# Fitting a Helical Minibinder to a DinB Family Protein

The target was a DinB family protein with this sequence: MSPAPKPALAEMRDRLLEEVERVLSAAEGLDATQLSWTPNTKGANNLLVLAAHTVGAAERHVVRSVGGGEVTRTRDEEFVVRGDLAPIRERWDTVRRKIVETIDNMPPGRLDDEVPKPSRIRTIHGLLMHAVAHAAEHAGQAELTRDLIKARDAKS

The site ran mainly along one long target helix, flanked by a second helix and several loops. Design began from a 66-residue minibinder: SEFDDIIIMFFRRLIRRLKYVFDFFRDNGSDDEDNPDEEAILFKHIKQMYRQIRELIRALRRGKRG

Structure prediction before any mutation:
Amino acid sequence: MSPAPKPALAEMRDRLLEEVERVLSAAEGLDATQLSWTPNTKGANNLLVLAAHTVGAAERHVVRSVGGGEVTRTRDEEFVVRGDLAPIRERWDTVRRKIVETIDNMPPGRLDDEVPKPSRIRTIHGLLMHAVAHAAEHAGQAELTRDLIKARDAKS
Amino acid sequence: SEFDDIIIMFFRRLIRRLKYVFDFFRDNGSDDEDNPDEEAILFKHIKQMYRQIRELIRALRRGKRG
Repeated sequence: MSPAPKPALAEMRDRLLEEVERVLSAAEGLDATQLSWTPNTKGANNLLVLAAHTVGAAERHVVRSVGGGEVTRTRDEEFVVRGDLAPIRERWDTVRRKIVETIDNMPPGRLDDEVPKPSRIRTIHGLLMHAVAHAAEHAGQAELTRDLIKARDAKS
Repeated sequence: SEFDDIIIMFFRRLIRRLKYVFDFFRDNGSDDEDNPDEEAILFKHIKQMYRQIRELIRALRRGKRG
């Protein structure tokens, strides 16, 4: 039986899960045309791509890079997704459980451990903060896209 | 230090998000110069970014305390 994670680990876990859920919630209830609408801004992604990418990146940051586990798909696959949100929600259910397992089973002393291939982000703690910041950025992009779609649809 | 590198990463992401928000409204907003709904959305997102950078920095500090 695993003990409860340290407060800092639990906070980073909860923030990551919350930010990913913000992305999925921004896409909830939209039809395929709205999900596939790409804003006219350099580098913008539609809501379906943002959802797929945010889920996939969270898995790569935590399950693979922190936990050493396997991931379910490649980054390139995220940028060509089509269809609706339901398959991405199903994948999130799986990825979310893996993230929780990875973080809740992590010994607290490992936060300061160096990752196998460090860059400017050298420790497990740094990588978890990066994962949170990455998800938060995409959540902001997703909510902005949703807000504009809603504003335009109200005028039609 | 890594703390400093993480802080720099937070601010790089903040600057990128600010640019994205302003470009987003420039490129996708209505041609109506006085659109209160779009202005409210813009300020909502600027306020969210300010709160989030503060929360990220506080979370980082909590994780570094022994």

All structures were predicted, and every statement about binding was drawn from those models without any measurement.

The binder's first helix stretched from the target loop at T123, past target M129, A133 and E137, to a nonpolar patch formed by target P39, L144 and L148. Its second helix ran back from target D147 toward E11 and R15. Each mutant was built on, and compared with, the best design so far, called the baseline.

## The nonpolar patch and its surroundings

The first mutant combined F24→D, L56→F and L60→Y. Binder F24, in helix 1, had rested against target P39, L144, T145 and L148. In helix 2, L56 had touched target V132 and A133, and L60 target M129. Predicted binding was far weaker, and the binder could not be placed reliably. A carboxylate would suit the nonpolar patch poorly, although its effect was not isolated.

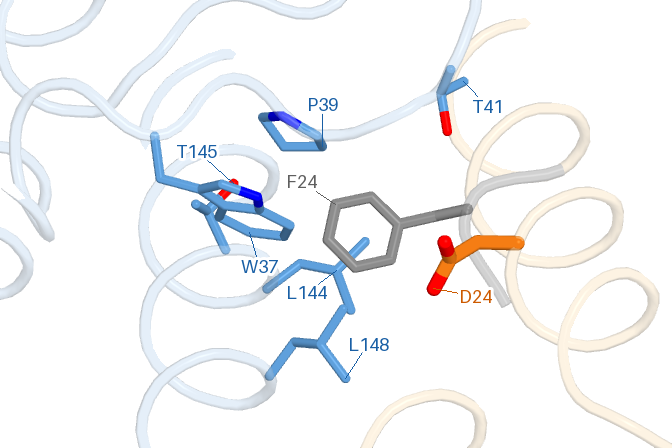
F24→D overlaid on the baseline pose near target P39, L144 and L148, with the old side chain gray, the new one orange and target residues blue. The close-ups each come from a single predicted structure, whose polar contacts are dashed; the text follows the consensus of the predictions, so the two can differ.

Next came D5→P, F10→L, D23→F and F25→Y, all in helix 1. D5 had contacted target R120, F10 target M129 and A133, and F25 target L144, while D23 grazed target T41. The model indicated much weaker binding and no dependable arrangement. Proline, lacking a backbone hydrogen-bond donor, may have disturbed the helix.

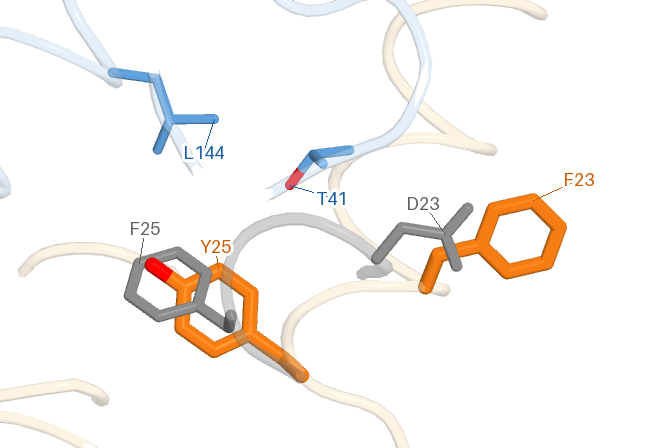
D23→F and F25→Y overlaid on the baseline pose beside target T41 and L144.

The third mutant carried R16→Q, Y20→H, D23→E and F24→L. Binder R16 had formed a salt bridge with target E137, and Y20 had lain against target A44, Q141 and L144, about a turn from D23 and F24. Computed binding weakened sharply, leaving the geometry uncertain. Removing a charge pair while shrinking two aromatic side chains plausibly cost too much contact.

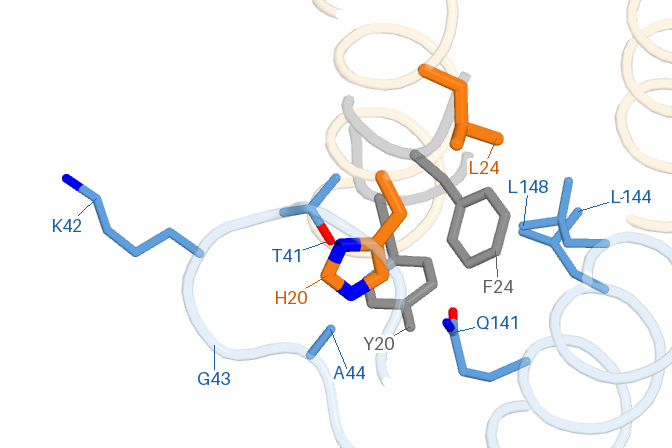
Y20→H and F24→L with target A44, Q141, L144 and L148.

I6→F, F24→Q, N28→L and A59→S followed. Binder I6 had touched target I121 and G126, and A59 had brushed target E11, R15 and M129. N28, a turn beyond F24, had hydrogen-bonded to target N40, T41 and R152. Binding was predicted to be far weaker, with no trustworthy complex. The polarity at positions 24 and 28 now seemed reversed, with an amide facing nonpolar surface and a hydrocarbon facing hydrogen-bond partners.

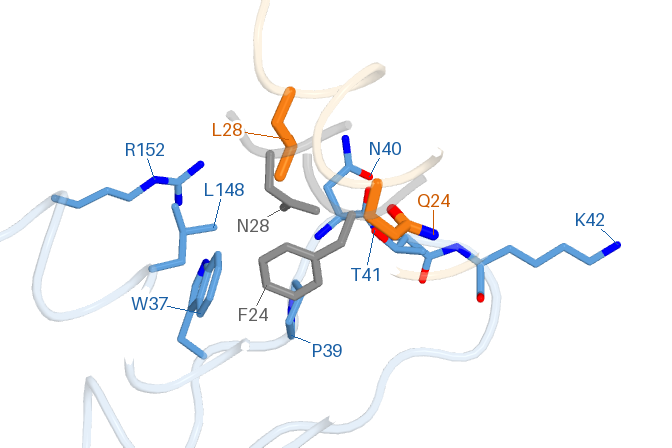
F24→Q and N28→L overlaid on the baseline pose near target P39, N40, T41 and L148.

## The target loops and the long helix between them

Another mutant joined E2→Q, F10→Y, R16→K and G63→N. Binder E2 had hydrogen-bonded to target T123 and the backbone of R122. F10 and R16 had met the long target helix, and G63 had skimmed target A8 and H125. Modelled binding became much weaker. No reliable pose emerged to explain why these mostly conservative mutations cost so much.

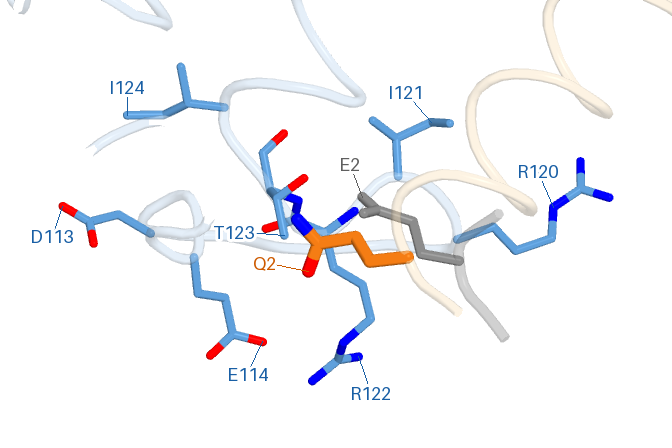
E2→Q overlaid on the baseline pose by target R122 and T123.

I6→L, R12→K, Y20→R and Q52→I altered two packing residues, I6 and Y20, and two peripheral ones. R12 had lacked a steady partner, and Q52, in helix 2, had only just reached target E19 and A136. The prediction was far weaker binding, with the binder's position unresolved. Loss of the ring against target Q141 and L144 may have contributed.

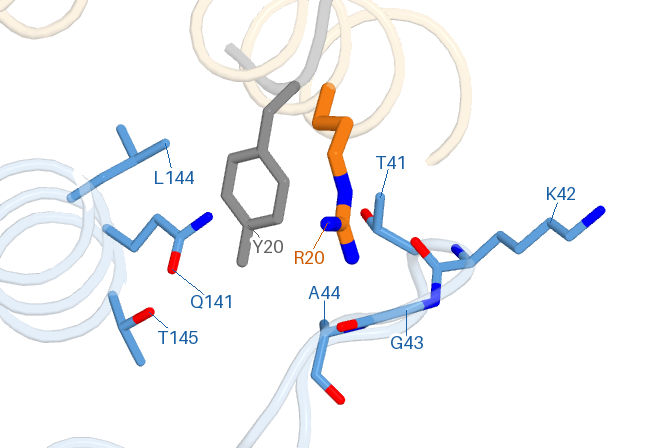
Y20→R overlaid on the baseline pose near target A44, Q141 and L144.

F24→N, at the nonpolar patch, was combined with H45→F and Q48→E in helix 2. H45 had lain against target E143 and L144 and hydrogen-bonded to D147, while Q48 grazed target E143. Expected binding was much weaker, and the docking was uncertain. Phenylalanine could not supply histidine's hydrogen bond, glutamate risked repelling E143, and asparagine probably covered the patch poorly.

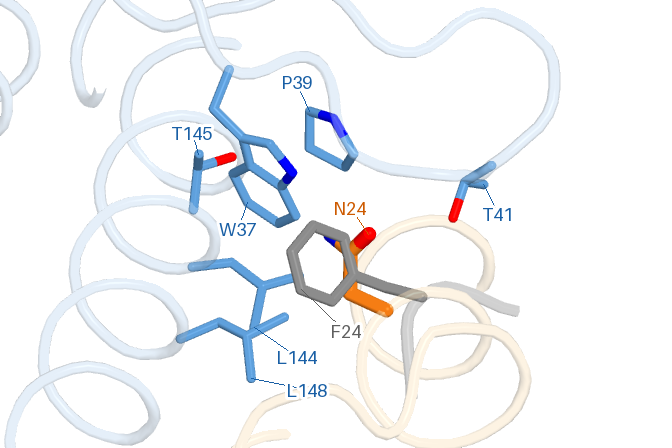
F24→N overlaid on the baseline pose among target P39, L144, T145 and L148.

The next set was E2→P, E38→A and R62→L. E2 had bonded to the target's T123 loop. In helix 2, E38 had brushed target L148, and R62 had paired with target E11 while lying near the like-charged R15. Predicted binding was far weaker, though a pose survived. P2 touched T123 without hydrogen bonds, A38 had no steady partner, and L62 met target A8 and E11. Binder R58 took up a salt bridge to E11, and Y20 lost target A44. The missing polar contacts probably outweighed the gains.

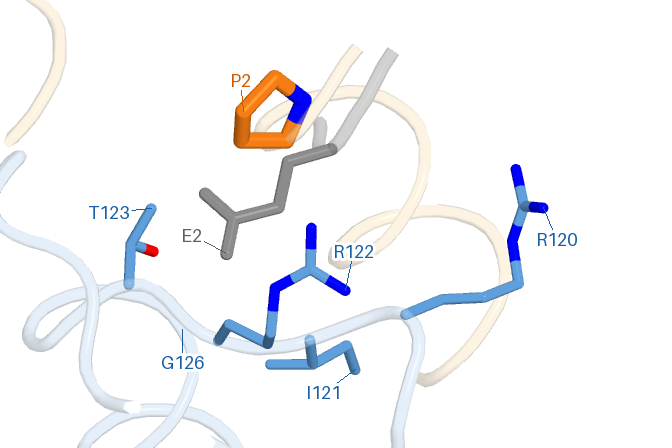
E2→P with target I121, R122 and T123.

E2→T, Y20→T and N28→V replaced the hydrogen-bonding residues at both ends of helix 1 and the ring against target Q141 and L144. This design was computed to bind much more weakly and had no well-defined placement. All three replacements were short and β-branched, which may have reduced both reach and helix stability.

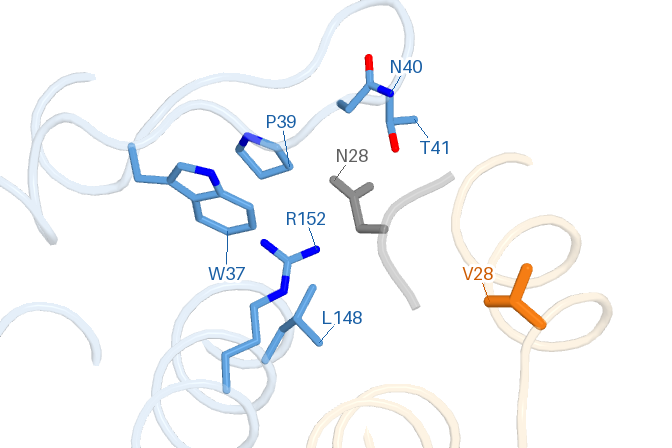
N28→V overlaid on the baseline pose near target N40, T41 and R152.

The tenth mutant contained R12→E, N28→Y, Q52→E and K64→S. N28 had engaged the target loop at N40 and T41, K64 had touched target H125, and R12 and Q52 had made little contact. Much weaker binding was predicted, without a credible pose. Tyrosine may have been too bulky to reproduce asparagine's close hydrogen bonds.

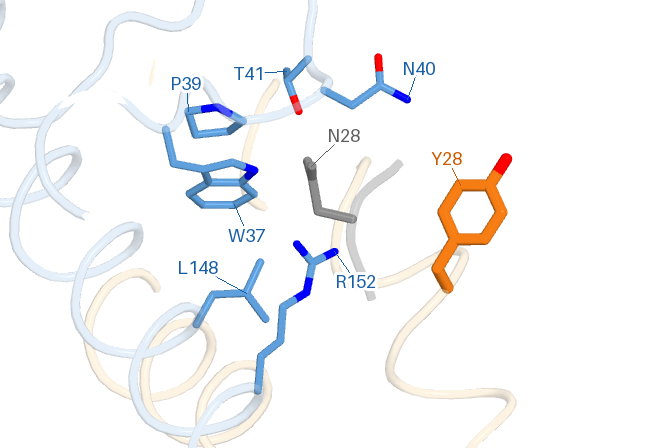
N28→Y overlaid on the baseline pose beside target P39, N40 and T41.

D5→N, Y20→W and R62→K changed residues facing target R120, L144 and E11, respectively. Modelled binding again proved far weaker, and new contacts could not be assigned. Keeping a ring at position 20 and a positive charge at 62 did not suffice, suggesting that exact shape or the charge of D5 mattered.

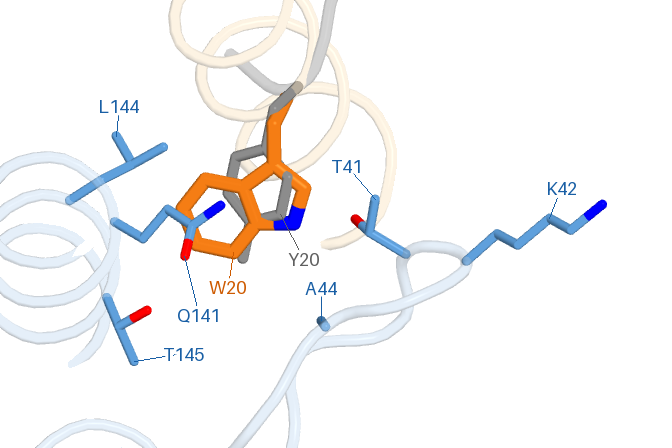
Y20→W overlaid on the baseline pose near target A44, Q141 and L144.

## The central face around target M129 and E137

E2→P, D5→Q, R13→E and I41→L were tried together. Binder R13 had formed a salt bridge with target E137, hydrogen-bonded to H130 and leaned on A133 and H134. I41, in helix 2, had touched target D147, while E2 and D5 met the T123 loop. Computed binding was far weaker, with no settled arrangement. Repulsion between E13 and target E137 was a likely contributor, alongside lost hydrogen bonds at position 2.

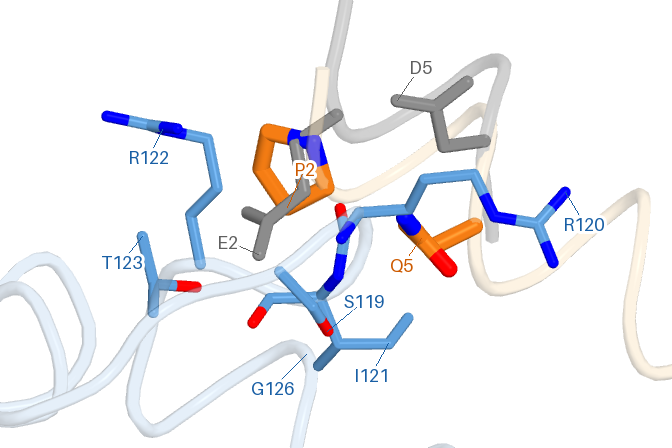
E2→P and D5→Q overlaid on the baseline pose by target R120, R122 and T123.

The following mutant combined R13→H, A59→L, L60→A and G66→Q. R13 had paired with target E137, A59 had scarcely reached the target, L60 had touched target M129, and the terminal G66 had no steady partner. Predicted binding was stronger, and all four mutations entered the baseline.

H13 still lay against target A133 and H134 and hydrogen-bonded to E137. L59 fitted against target E11, M12, R15 and M129. A60 kept the M129 contact, and its backbone hydrogen-bonded to target H125, while Q66 remained free. Elsewhere, binder I6 gained target H125, M9 gained M129 and R62 bonded to the K6 backbone, although D5 lost R120. Moving bulk from position 60 to 59 may have seated the helices better, but no single mutation could be credited.

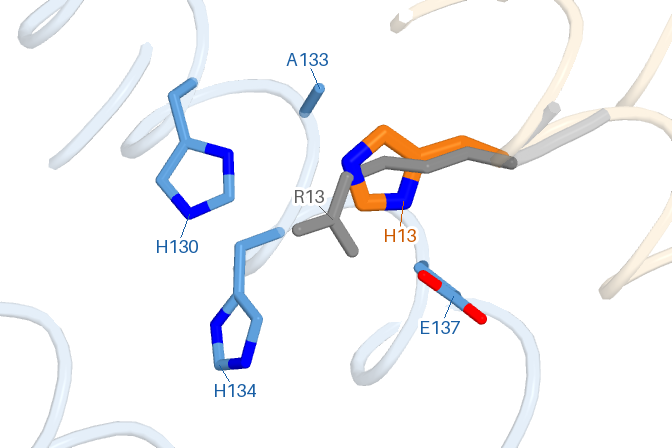
R13→H with target H130, A133, H134 and E137.

The new baseline received E2→K, F10→W, H13→N and Q66→V. E2 had bonded to target T123, F10 and H13 had shared target A133, and Q66 had been unengaged. Expected binding weakened greatly. K2 only grazed the loop, and N13 kept the E137 hydrogen bond but lost its packing. W10 touched target M129 and A133 as before, and V66 stayed free. The losses at positions 2 and 13 offered the likeliest explanation.

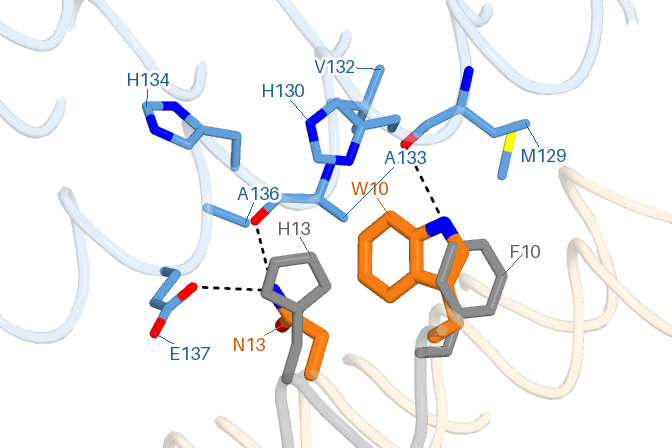
H13→N and F10→W with target M129, A133, H134 and E137.

## The surface facing binder helix 2

M9→I, Y20→R and Q52→R came next. M9 had touched target M129 and H130, Y20 had covered target A44, Q141 and L144, and Q52 had skimmed target E19 and R22. The model gave weaker binding. I9 lost steady contact, and R20 retained only A44. R52 formed a salt bridge with E19 but approached the target's positive R15 and R22. Lost packing and repulsion probably outweighed the new charge pair.

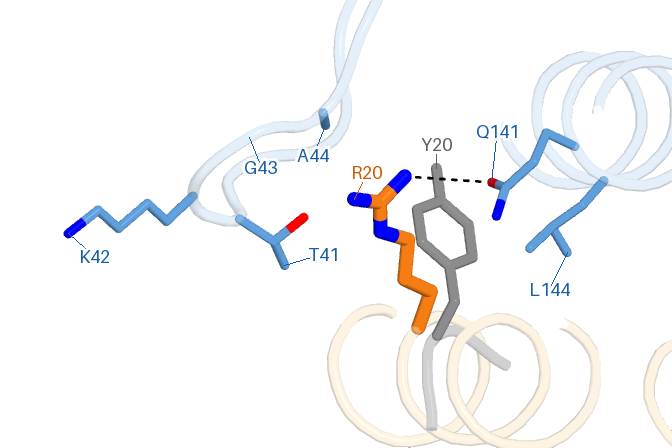
Y20→R near target A44, Q141 and L144, with the old binder overlaid on the new pose.

Another mutant carried I6→L, H45→L and L56→V. I6 had contacted target H125, G126 and M129, H45 had bonded to target D147, and L56 had met target V132 and A133. Binding was predicted to be much weaker, and the complex was poorly defined. Losing the hydrogen bond at 45 and shortening the side chain at 56 were plausible causes.

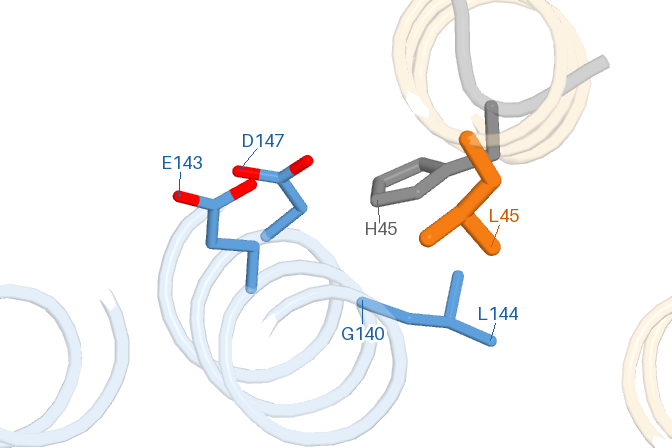
H45→L overlaid on the baseline pose beside target E143, L144 and D147.

F10→L, N35→D and L56→F were then combined. F10 had touched target M129 and A133, L56 had touched target V132 and A133, and N35, in the binder's connecting loop, had brushed target K155. Computed binding grew stronger, and all three mutations were kept.

L10 retained M129, D35 formed a salt bridge with K155, and F56 lay against target R15, V132 and A136. Binder Q52 also gained a hydrogen bond to target E19. The smaller residue at 10 may have made room for the ring at 56. Each had appeared separately in a mutant with far weaker predicted binding, so the accompanying mutations or the baseline evidently mattered.

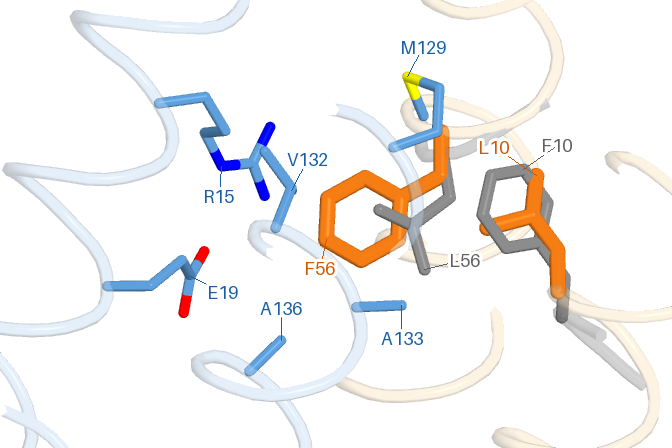
L56→F and F10→L with target R15, M129, V132 and A136.

## The whole interface

The best design carried F10→L, R13→H, N35→D, L56→F, A59→L, L60→A and G66→Q. It had a confidently modelled interface and stronger predicted binding than the starting design.

Final sequence: SEFDDIIIMLFRHLIRRLKYVFDFFRDNGSDDEDDPDEEAILFKHIKQMYRQIREFIRLARRGKRQ

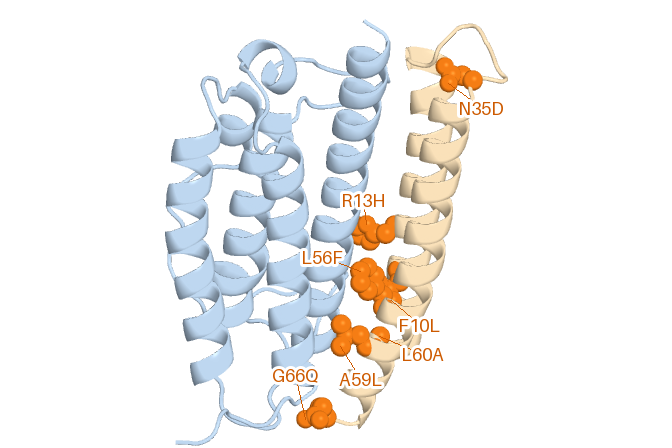
The final complex, with the target pale blue, the binder pale orange and side chains that differ from the start as orange spheres.

Because mutations always came in groups, the preferences of single positions remained inferences. At the center, the predictions favored closely fitted nonpolar side chains: binder I6, M9, L10, L59 and A60 around target M129, and F56 against target V132 and A136. Farther along, they favored the aromatic Y20, F24 and F25 over target L144 and its neighbors.

Around this packing, the favored design matched the target's polar groups. Binder E2 and N28 hydrogen-bonded to the loops at either end, H13 and R16 engaged target E137, and K44 and H45 engaged target D147. Binder D35, E55 and R62 supplied opposite charges to target K155, R15 and E11, respectively.

The predictions disfavored combinations that replaced Y20 or F24, disturbed the hydrogen bonds of E2, N28 or H45, or added like charges beside target E137, E143 or R22. They favored preserving those anchors while redistributing nonpolar bulk at the center and pairing charges at the rim.